# Refining a minibinder against a bacterial DUF306 domain

An arginine on one of the target's helices meets two phenylalanines and an aspartate of the starting binder, bringing aromatic and charged chemistry together at one spot. The target is a bacterial DUF306 domain-containing protein, and the binder is a helical miniprotein of 90 residues.

Target sequence: MPRALVFSALVLGLGMVGCQKPSPIVGTWNTTASVKGITFKSVATFEADGTYQEVSTSQIPGAQLTATDMGTWKLEGDKLTCTLTDIVWTFSGTTSERQKAAQERFEKNKQKLLENANAKPTHPIKWNGSNEFTLTDDGVQQVYVKEK

Starting binder: MSSEEIYEELEKKLKKLKEKYKDNPEAKALIEFVEFQNEQMRKFKGRKNSILPRPFFGAASLFYEELDEYSEIKDELKEIMDKIFDLFLE

Folding the sequences together gives this model.
Amino acid sequence: MPRALVFSALVLGLGMVGCQKPSPIVGTWNTTASVKGITFKSVATFEADGTYQEVSTSQIPGAQLTATDMGTWKLEGDKLTCTLTDIVWTFSGTTSERQKAAQERFEKNKQKLLENANAKPTHPIKWNGSNEFTLTDDGVQQVYVKEK
Amino acid sequence: MSSEEIYEELEKKLKKLKEKYKDNPEAKALIEFVEFQNEQMRKFKGRKNSILPRPFFGAASLFYEELDEYSEIKDELKEIMDKIFDLFLE
Repeated sequence: MPRALVFSALVLGLGMVGCQKPSPIVGTWNTTASVKGITFKSVATFEADGTYQEVSTSQIPGAQLTATDMGTWKLEGDKLTCTLTDIVWTFSGTTSERQKAAQERFEKNKQKLLENANAKPTHPIKWNGSNEFTLTDDGVQQVYVKEK
Repeated sequence: MSSEEIYEELEKKLKKLKEKYKDNPEAKALIEFVEFQNEQMRKFKGRKNSILPRPFFGAASLFYEELDEYSEIKDELKEIMDKIFDLFLE
């Protein structure tokens, strides 16, 4: 009986480990940037099940690029890891022929673009309250603001 | 060709094209935007996980295809820009 009670306490302790609160990063976040003639808006979604998606829209002269990054996320302390399983680019706002040609160049290079994205998948983040974090990628900062 | 030689060749071709089209505002704007895109791709080579470099690769791809109205510009730049795309993906 005493050994059964100790075992029961250990089982309860293991069960308590499984009752964790959702990560503070779970949700949908916005970031924007602008560099000489290109505007950039991104929406990142982190699901509680560990799935990740980020949709980026770049306004460029005479066209628009929509890029979708898909994969998984993990947050360990202040280190965010996003491991991509797929990237999809869509070109719009110009002729069908030009969009097809640009799409073909993306498709030709997709595997290298995906490999390059996964070469350094972990980035430090810094919280500013519960509704904002800054991601640093090789010295470049992106401020993500939680979508309401 | 080395990375430095590739970009030196690009700079020479862009200088030639800028002079040729100096009195054509649309062509001049296209040439200057190609210059800017390639400078960004050069600057961001080696930042593989950065969101910013990928839009420049995509924008450069579209702008190159938009040069069909200026076939001489496209013909002058085609080979060197193909090498630059390869450098970016290394």

All structures here were computed, and every effect comes from a model's assessment of the interface, not from measurement. Each step mutated the working design, meaning the best binder so far, and was judged against it.

## Step 1: I51->K

Binder I51, in helix 3, only grazed target E54, D137 and Y144. Engineered into the starting binder, I51->K was predicted to preserve binding. The lysine formed salt bridges with target E54 and D69 and hydrogen bonds with Y52 and D137. The cost of shedding water may have offset these gains, and the mutation was not kept.

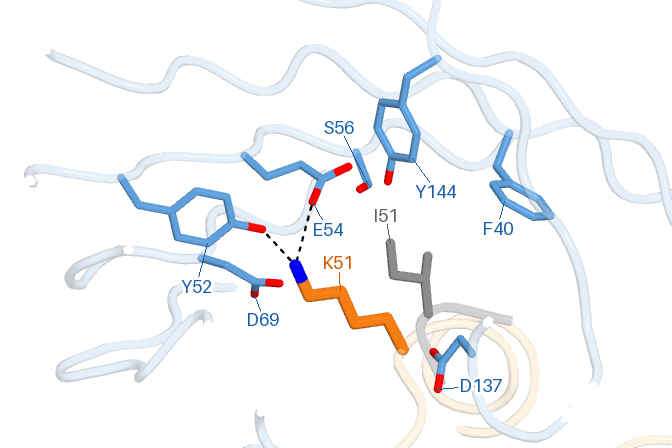
I51->K near target Y52, E54, D69 and D137, with the old side chain gray, the new one orange and target residues blue. Here and below, any dashes link polar atoms that lie close in one sampled model; the text counts only contacts that most of the models share.

## Step 2: E66->I

Binder E66, in helix 3, formed a salt bridge with target R98. With E66->I applied, predicted binding was reduced. The model could not place this variant reliably, which suggests that the charge pair helped position the binder. E66 stayed.

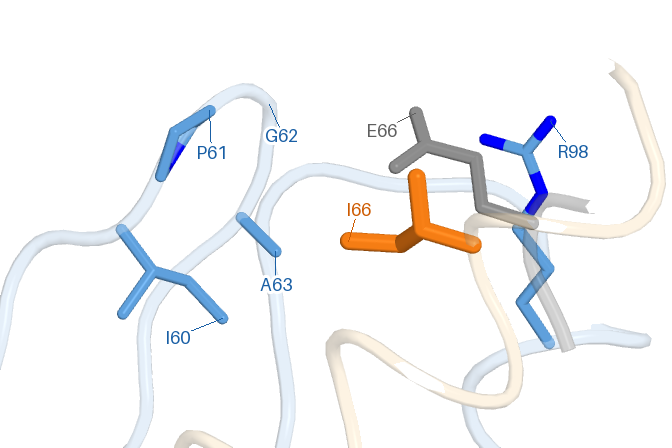
E66->I near target A63 and R98.

## Step 3: N49->S, A59->I and S61->I

Binder loop residue N49 hydrogen-bonded to the backbone of target A117 and K120. In helix 3, A59 touched target I60 and S61 brushed R105. The binder was changed at all three positions, and a large enhancement in predicted binding followed.

S49 kept the bond to K120, I59 reached target S58, I60 and L65, and I61 rested against R105. The larger hydrophobic side chains probably filled spare room, although no mutation was tested alone. This became the working design.

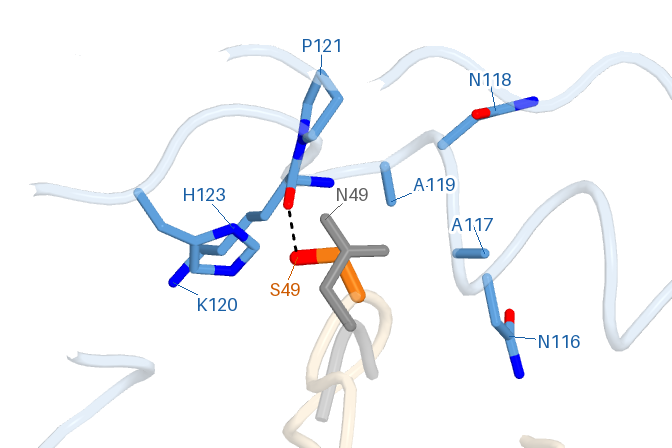
N49->S beside target A117, K120 and H123.

## Step 4: E65->K

Binder E65 lay along a target helix, against R98, A101 and A102. When E65->K was introduced, the modelled complex was weaker. The lysine lost A102 and put a positive charge near R98, where a negative one probably fits better. It was dropped.

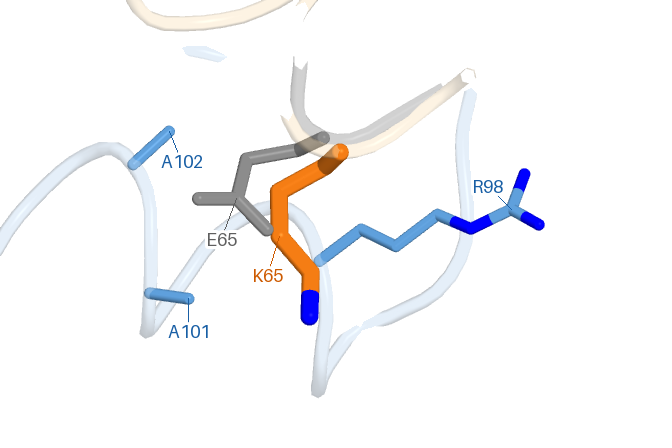
E65->K beside target R98, A101 and A102.

## Step 5: G58->Q and E65->L

Binder G58, in helix 3, made glancing contact with target L65, W89 and F91, while E65 adjoined R98. For the G58->Q, E65->L variant, predicted affinity fell sharply. Q58 met target F40 and L65, the new leucine met F91, and the whole binder shifted. Crowding, lost charge or both could explain this, and neither mutation was kept.

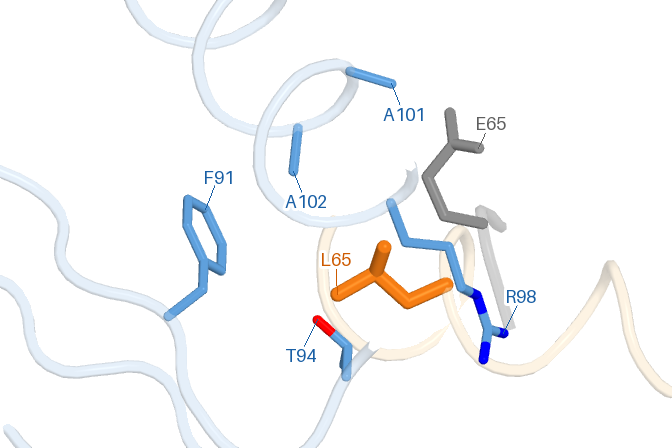
E65->L near target F91, R98 and A102.

## Step 6: F85->A

Binder F85, in helix 4, leaned on target R105. Engineered into the working design, F85->A greatly loosened predicted binding. No dependable arrangement of the complex emerged, perhaps because a methyl group cannot replace the ring's broad surface. F85 was retained.

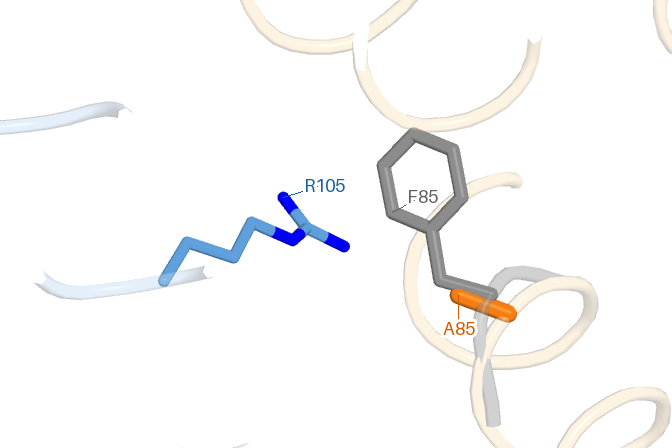
F85->A beside target R105.

## Step 7: I51->K

In the working design from step 3, I51 touched target L135. With I51->K applied here, predicted binding was enhanced, and the lysine was carried forward. It paired with target E54 and hydrogen-bonded to Y52 and D137, while binder F44 gained contact with target V35.

The lysine's contacts resembled those of step 1, so they do not explain the different result. A neutral mutation can be worth retesting once its neighbors have changed.

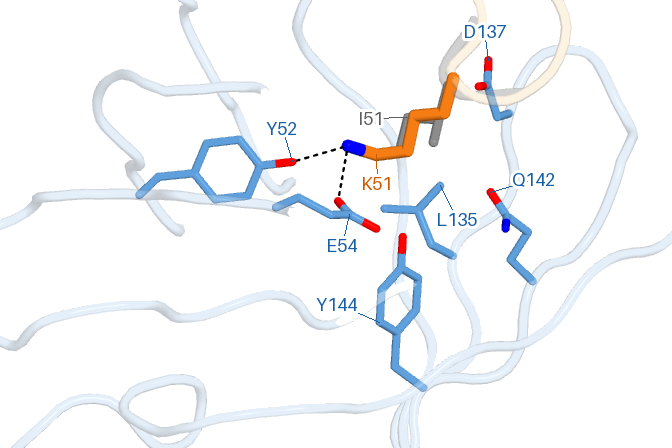
I51->K among target Y52, E54, L135 and D137.

## Step 8: F85->M

Binder F85 still rested on target R105. It was changed by F85->M, and what followed was a severe impairment of predicted binding. Methionine reached R105 too but was rejected. Together with the alanine result, this suggests a need for the flat ring, which can form a cation–pi interaction with arginine.

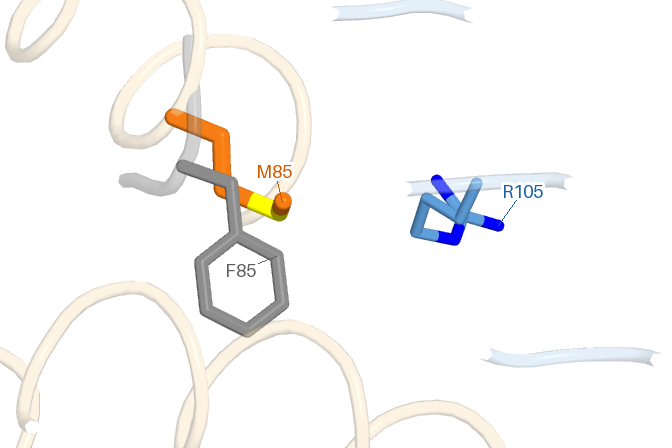
F85->M against target R105.

## Step 9: F63->Y

Binder F63, in helix 3, touched target I60. When F63->Y was introduced, the predicted complex was much weaker. Tyrosine kept that contact, though binder Q40 lost target V35. A hydroxyl may be unwelcome in this nonpolar spot, but the contacts hardly account for so large an effect. F63 stayed.

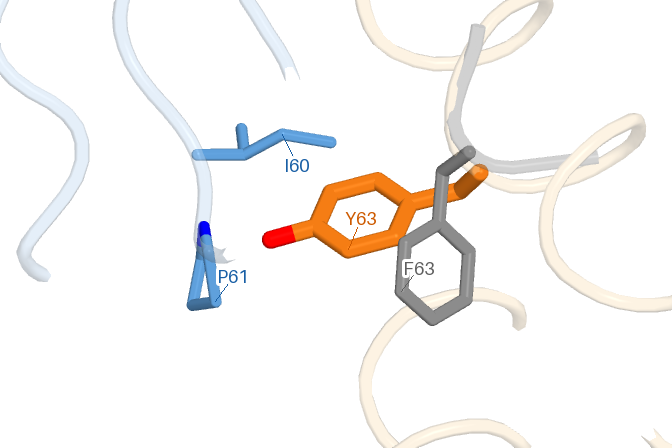
F63->Y beside target I60 and P61.

## Step 10: Q37->V, L52->M and G58->M

Binder Q37, in helix 2, skimmed target I38. In helix 3, L52 covered target A33, V35 and F40, and G58 lay near L65, W89 and F91. For the triple variant, predicted affinity dropped steeply.

V37 made no lasting contact, M52 traded the leucine's partners for target V140, and M58 pressed into L65, A67, W89 and F91. Binder F33 lost target I38 and I60, so the added bulk may have pried the surfaces apart. All three were discarded, with the blame unresolved.

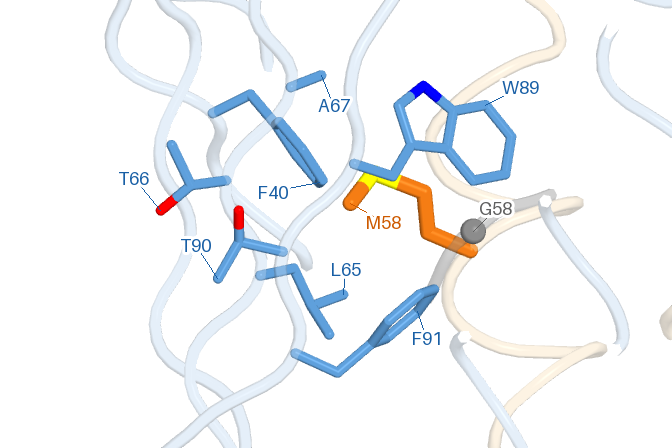
G58->M among target L65, A67, W89 and F91.

## Step 11: F44->Y

Binder F44, in helix 2, touched target V35. Engineered into the working design, F44->Y loosened modelled binding. The tyrosine held no consistent target contact, plausibly because its polar tip suited the valine poorly. F44 remained.

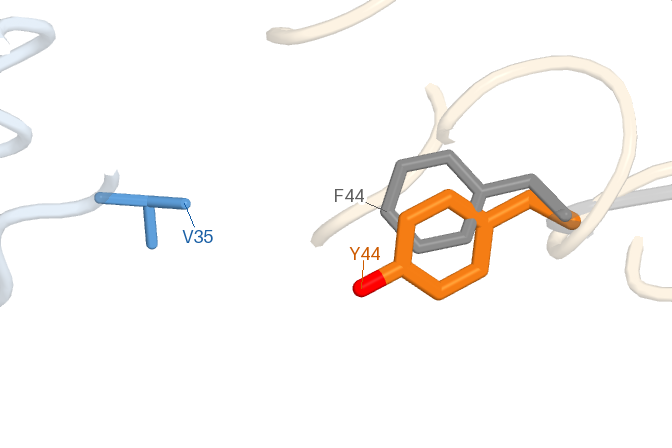
F44->Y near target V35.

## Step 12: F63->N and E65->I

Binder F63 met target I60, and E65 met R98, A101 and A102. With F63->N and E65->I applied, predicted binding was greatly reduced. I65 kept the same neighbors without the charge, while N63 and binder F33 both lost target I60. Either mutation could be responsible, and both were dropped.

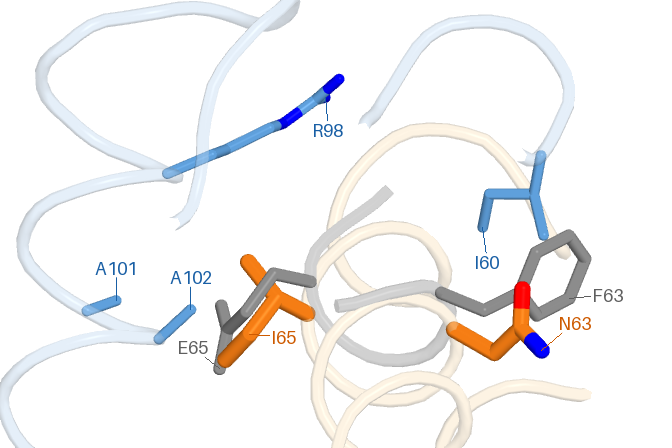
F63->N and E65->I near target I60, R98, A101 and A102.

## Step 13: P55->R and F57->Y

In binder helix 3, P55 touched target F40, and F57 touched W89 and L113. The binder was changed by P55->R and F57->Y, and predicted binding improved.

R55 kept F40, hydrogen-bonded to target S42 and formed salt bridges with E54 and D69. Y57 kept the old ring's partners, and binder I61 gained target F91 and F106. Matching the acidic patch is a likely explanation, but the mutations were not separated. Both joined the working design.

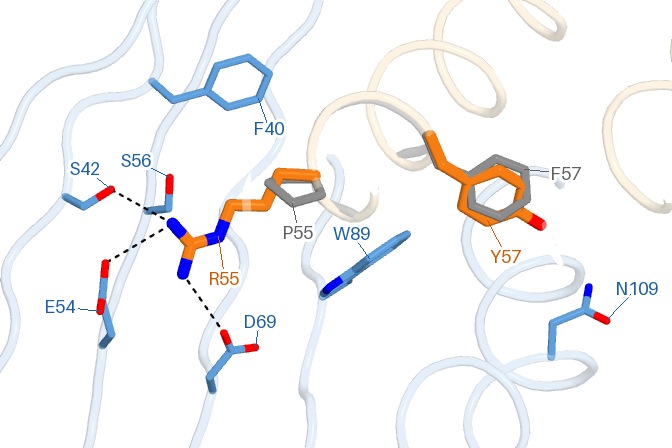
P55->R and F57->Y near target F40, S42, E54, D69 and W89.

## Step 14: K51->Y and L52->W

Binder K51 paired with target E54, and L52 covered A33, V35 and F40. When K51->Y and L52->W were introduced, the computed complex was weaker. Y51 hydrogen-bonded to target S42, which binder R55 gave up, and W52 reached V140 and Q142 but left V35. These new contacts apparently did not repay the lost salt bridge and altered packing. The pair was set aside.

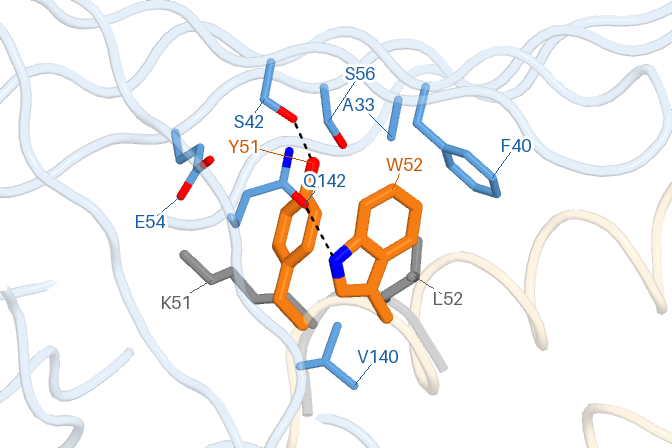
K51->Y and L52->W near target F40, S42, E54, V140 and Q142.

## Step 15: I61->L

Binder I61 nestled among target W89, F91, R105 and F106. For the I61->L variant, predicted affinity fell. Leucine touched only R105. Since the two side chains are isomers, the position of the branch probably decided the fit. I61 stayed.

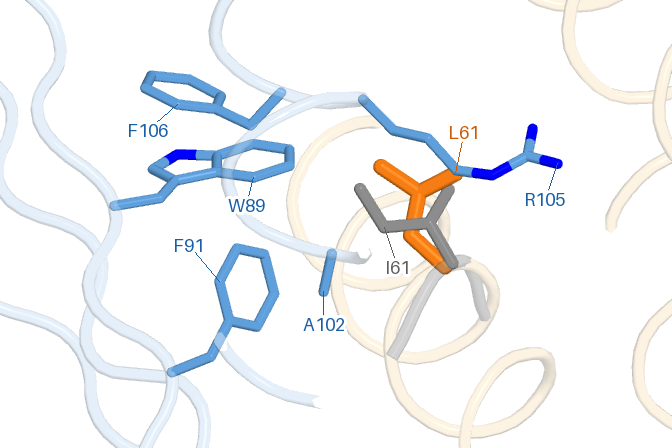
I61->L among target W89, F91, R105 and F106.

## Step 16: Y57->V, G58->K and D82->Y

Binder Y57 touched target W89 and L113, G58 lay close to L65, W89 and F91, and D82 in helix 4 formed a salt bridge with R105. Engineered together, the three mutations greatly loosened predicted binding.

V57 kept its partners with a smaller side chain, K58 met nonpolar target L65, A67 and W89, and Y82 touched R105 without the charge pairing. Each could have been costly, and none was kept.

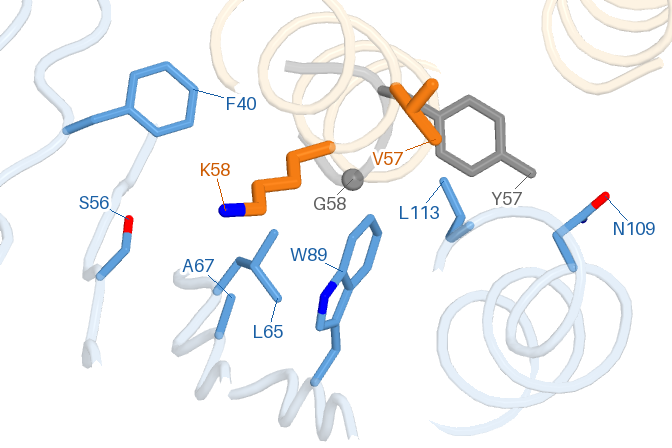
Y57->V and G58->K near target L65, A67, W89 and L113.

## Step 17: R47->K

Binder loop residue R47 formed a salt bridge with target D138. With R47->K applied, predicted binding was maintained. Lysine still touched D138 but lost the bridge, suggesting that this particular pairing contributed little. The working design kept R47.

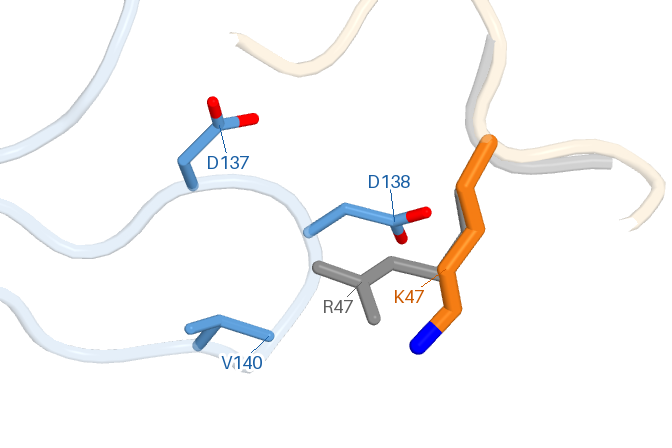
R47->K beside target D137 and D138.

## The final design

The best design came from step 13 and carried N49->S, I51->K, P55->R, F57->Y, A59->I and S61->I. Its interface was modelled with confidence, and its predicted binding was far better than that of the start.

Final binder: MSSEEIYEELEKKLKKLKEKYKDNPEAKALIEFVEFQNEQMRKFKGRKSSKLPRRFYGIAILFYEELDEYSEIKDELKEIMDKIFDLFLE

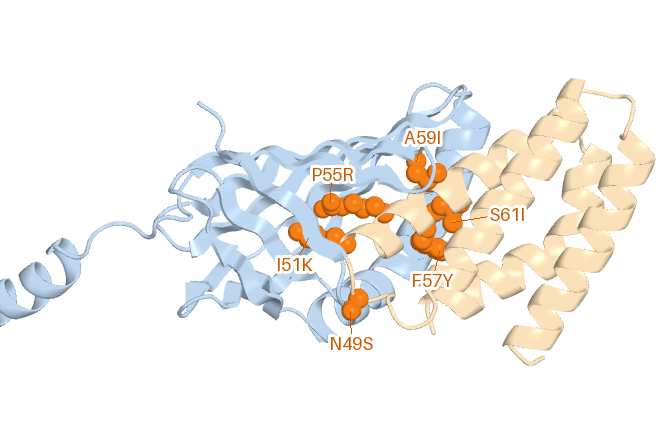
The whole final complex, with the target pale blue, the binder pale orange and side chains that differ from the start as orange spheres.

## What this target wants

The predictions favor a nonpolar center along binder helix 3: isoleucine at 61 against target W89, F91 and F106, isoleucine at 59 beside I60 and L65, and phenylalanine at 63 on I60. Nearby, they favor phenylalanine at binder position 44 against target V35 and at 85 against R105.

Around that center, they favor complementary charges, with binder K51 and R55 at the target's E54 and D69 patch, and E65 and E66 near R98. Binder L52, Y57 and D82 also belong to the best interface, but like R55 and I59 they were never tested alone. Position 47 tolerated either arginine or lysine.

The models argue against tyrosine at binder positions 44 and 63, leucine at 61, and removing the ring at 85 or the acids at 65 and 66. Glycine looks safest at 58, where every larger residue came with a steep predicted loss, though always alongside other mutations.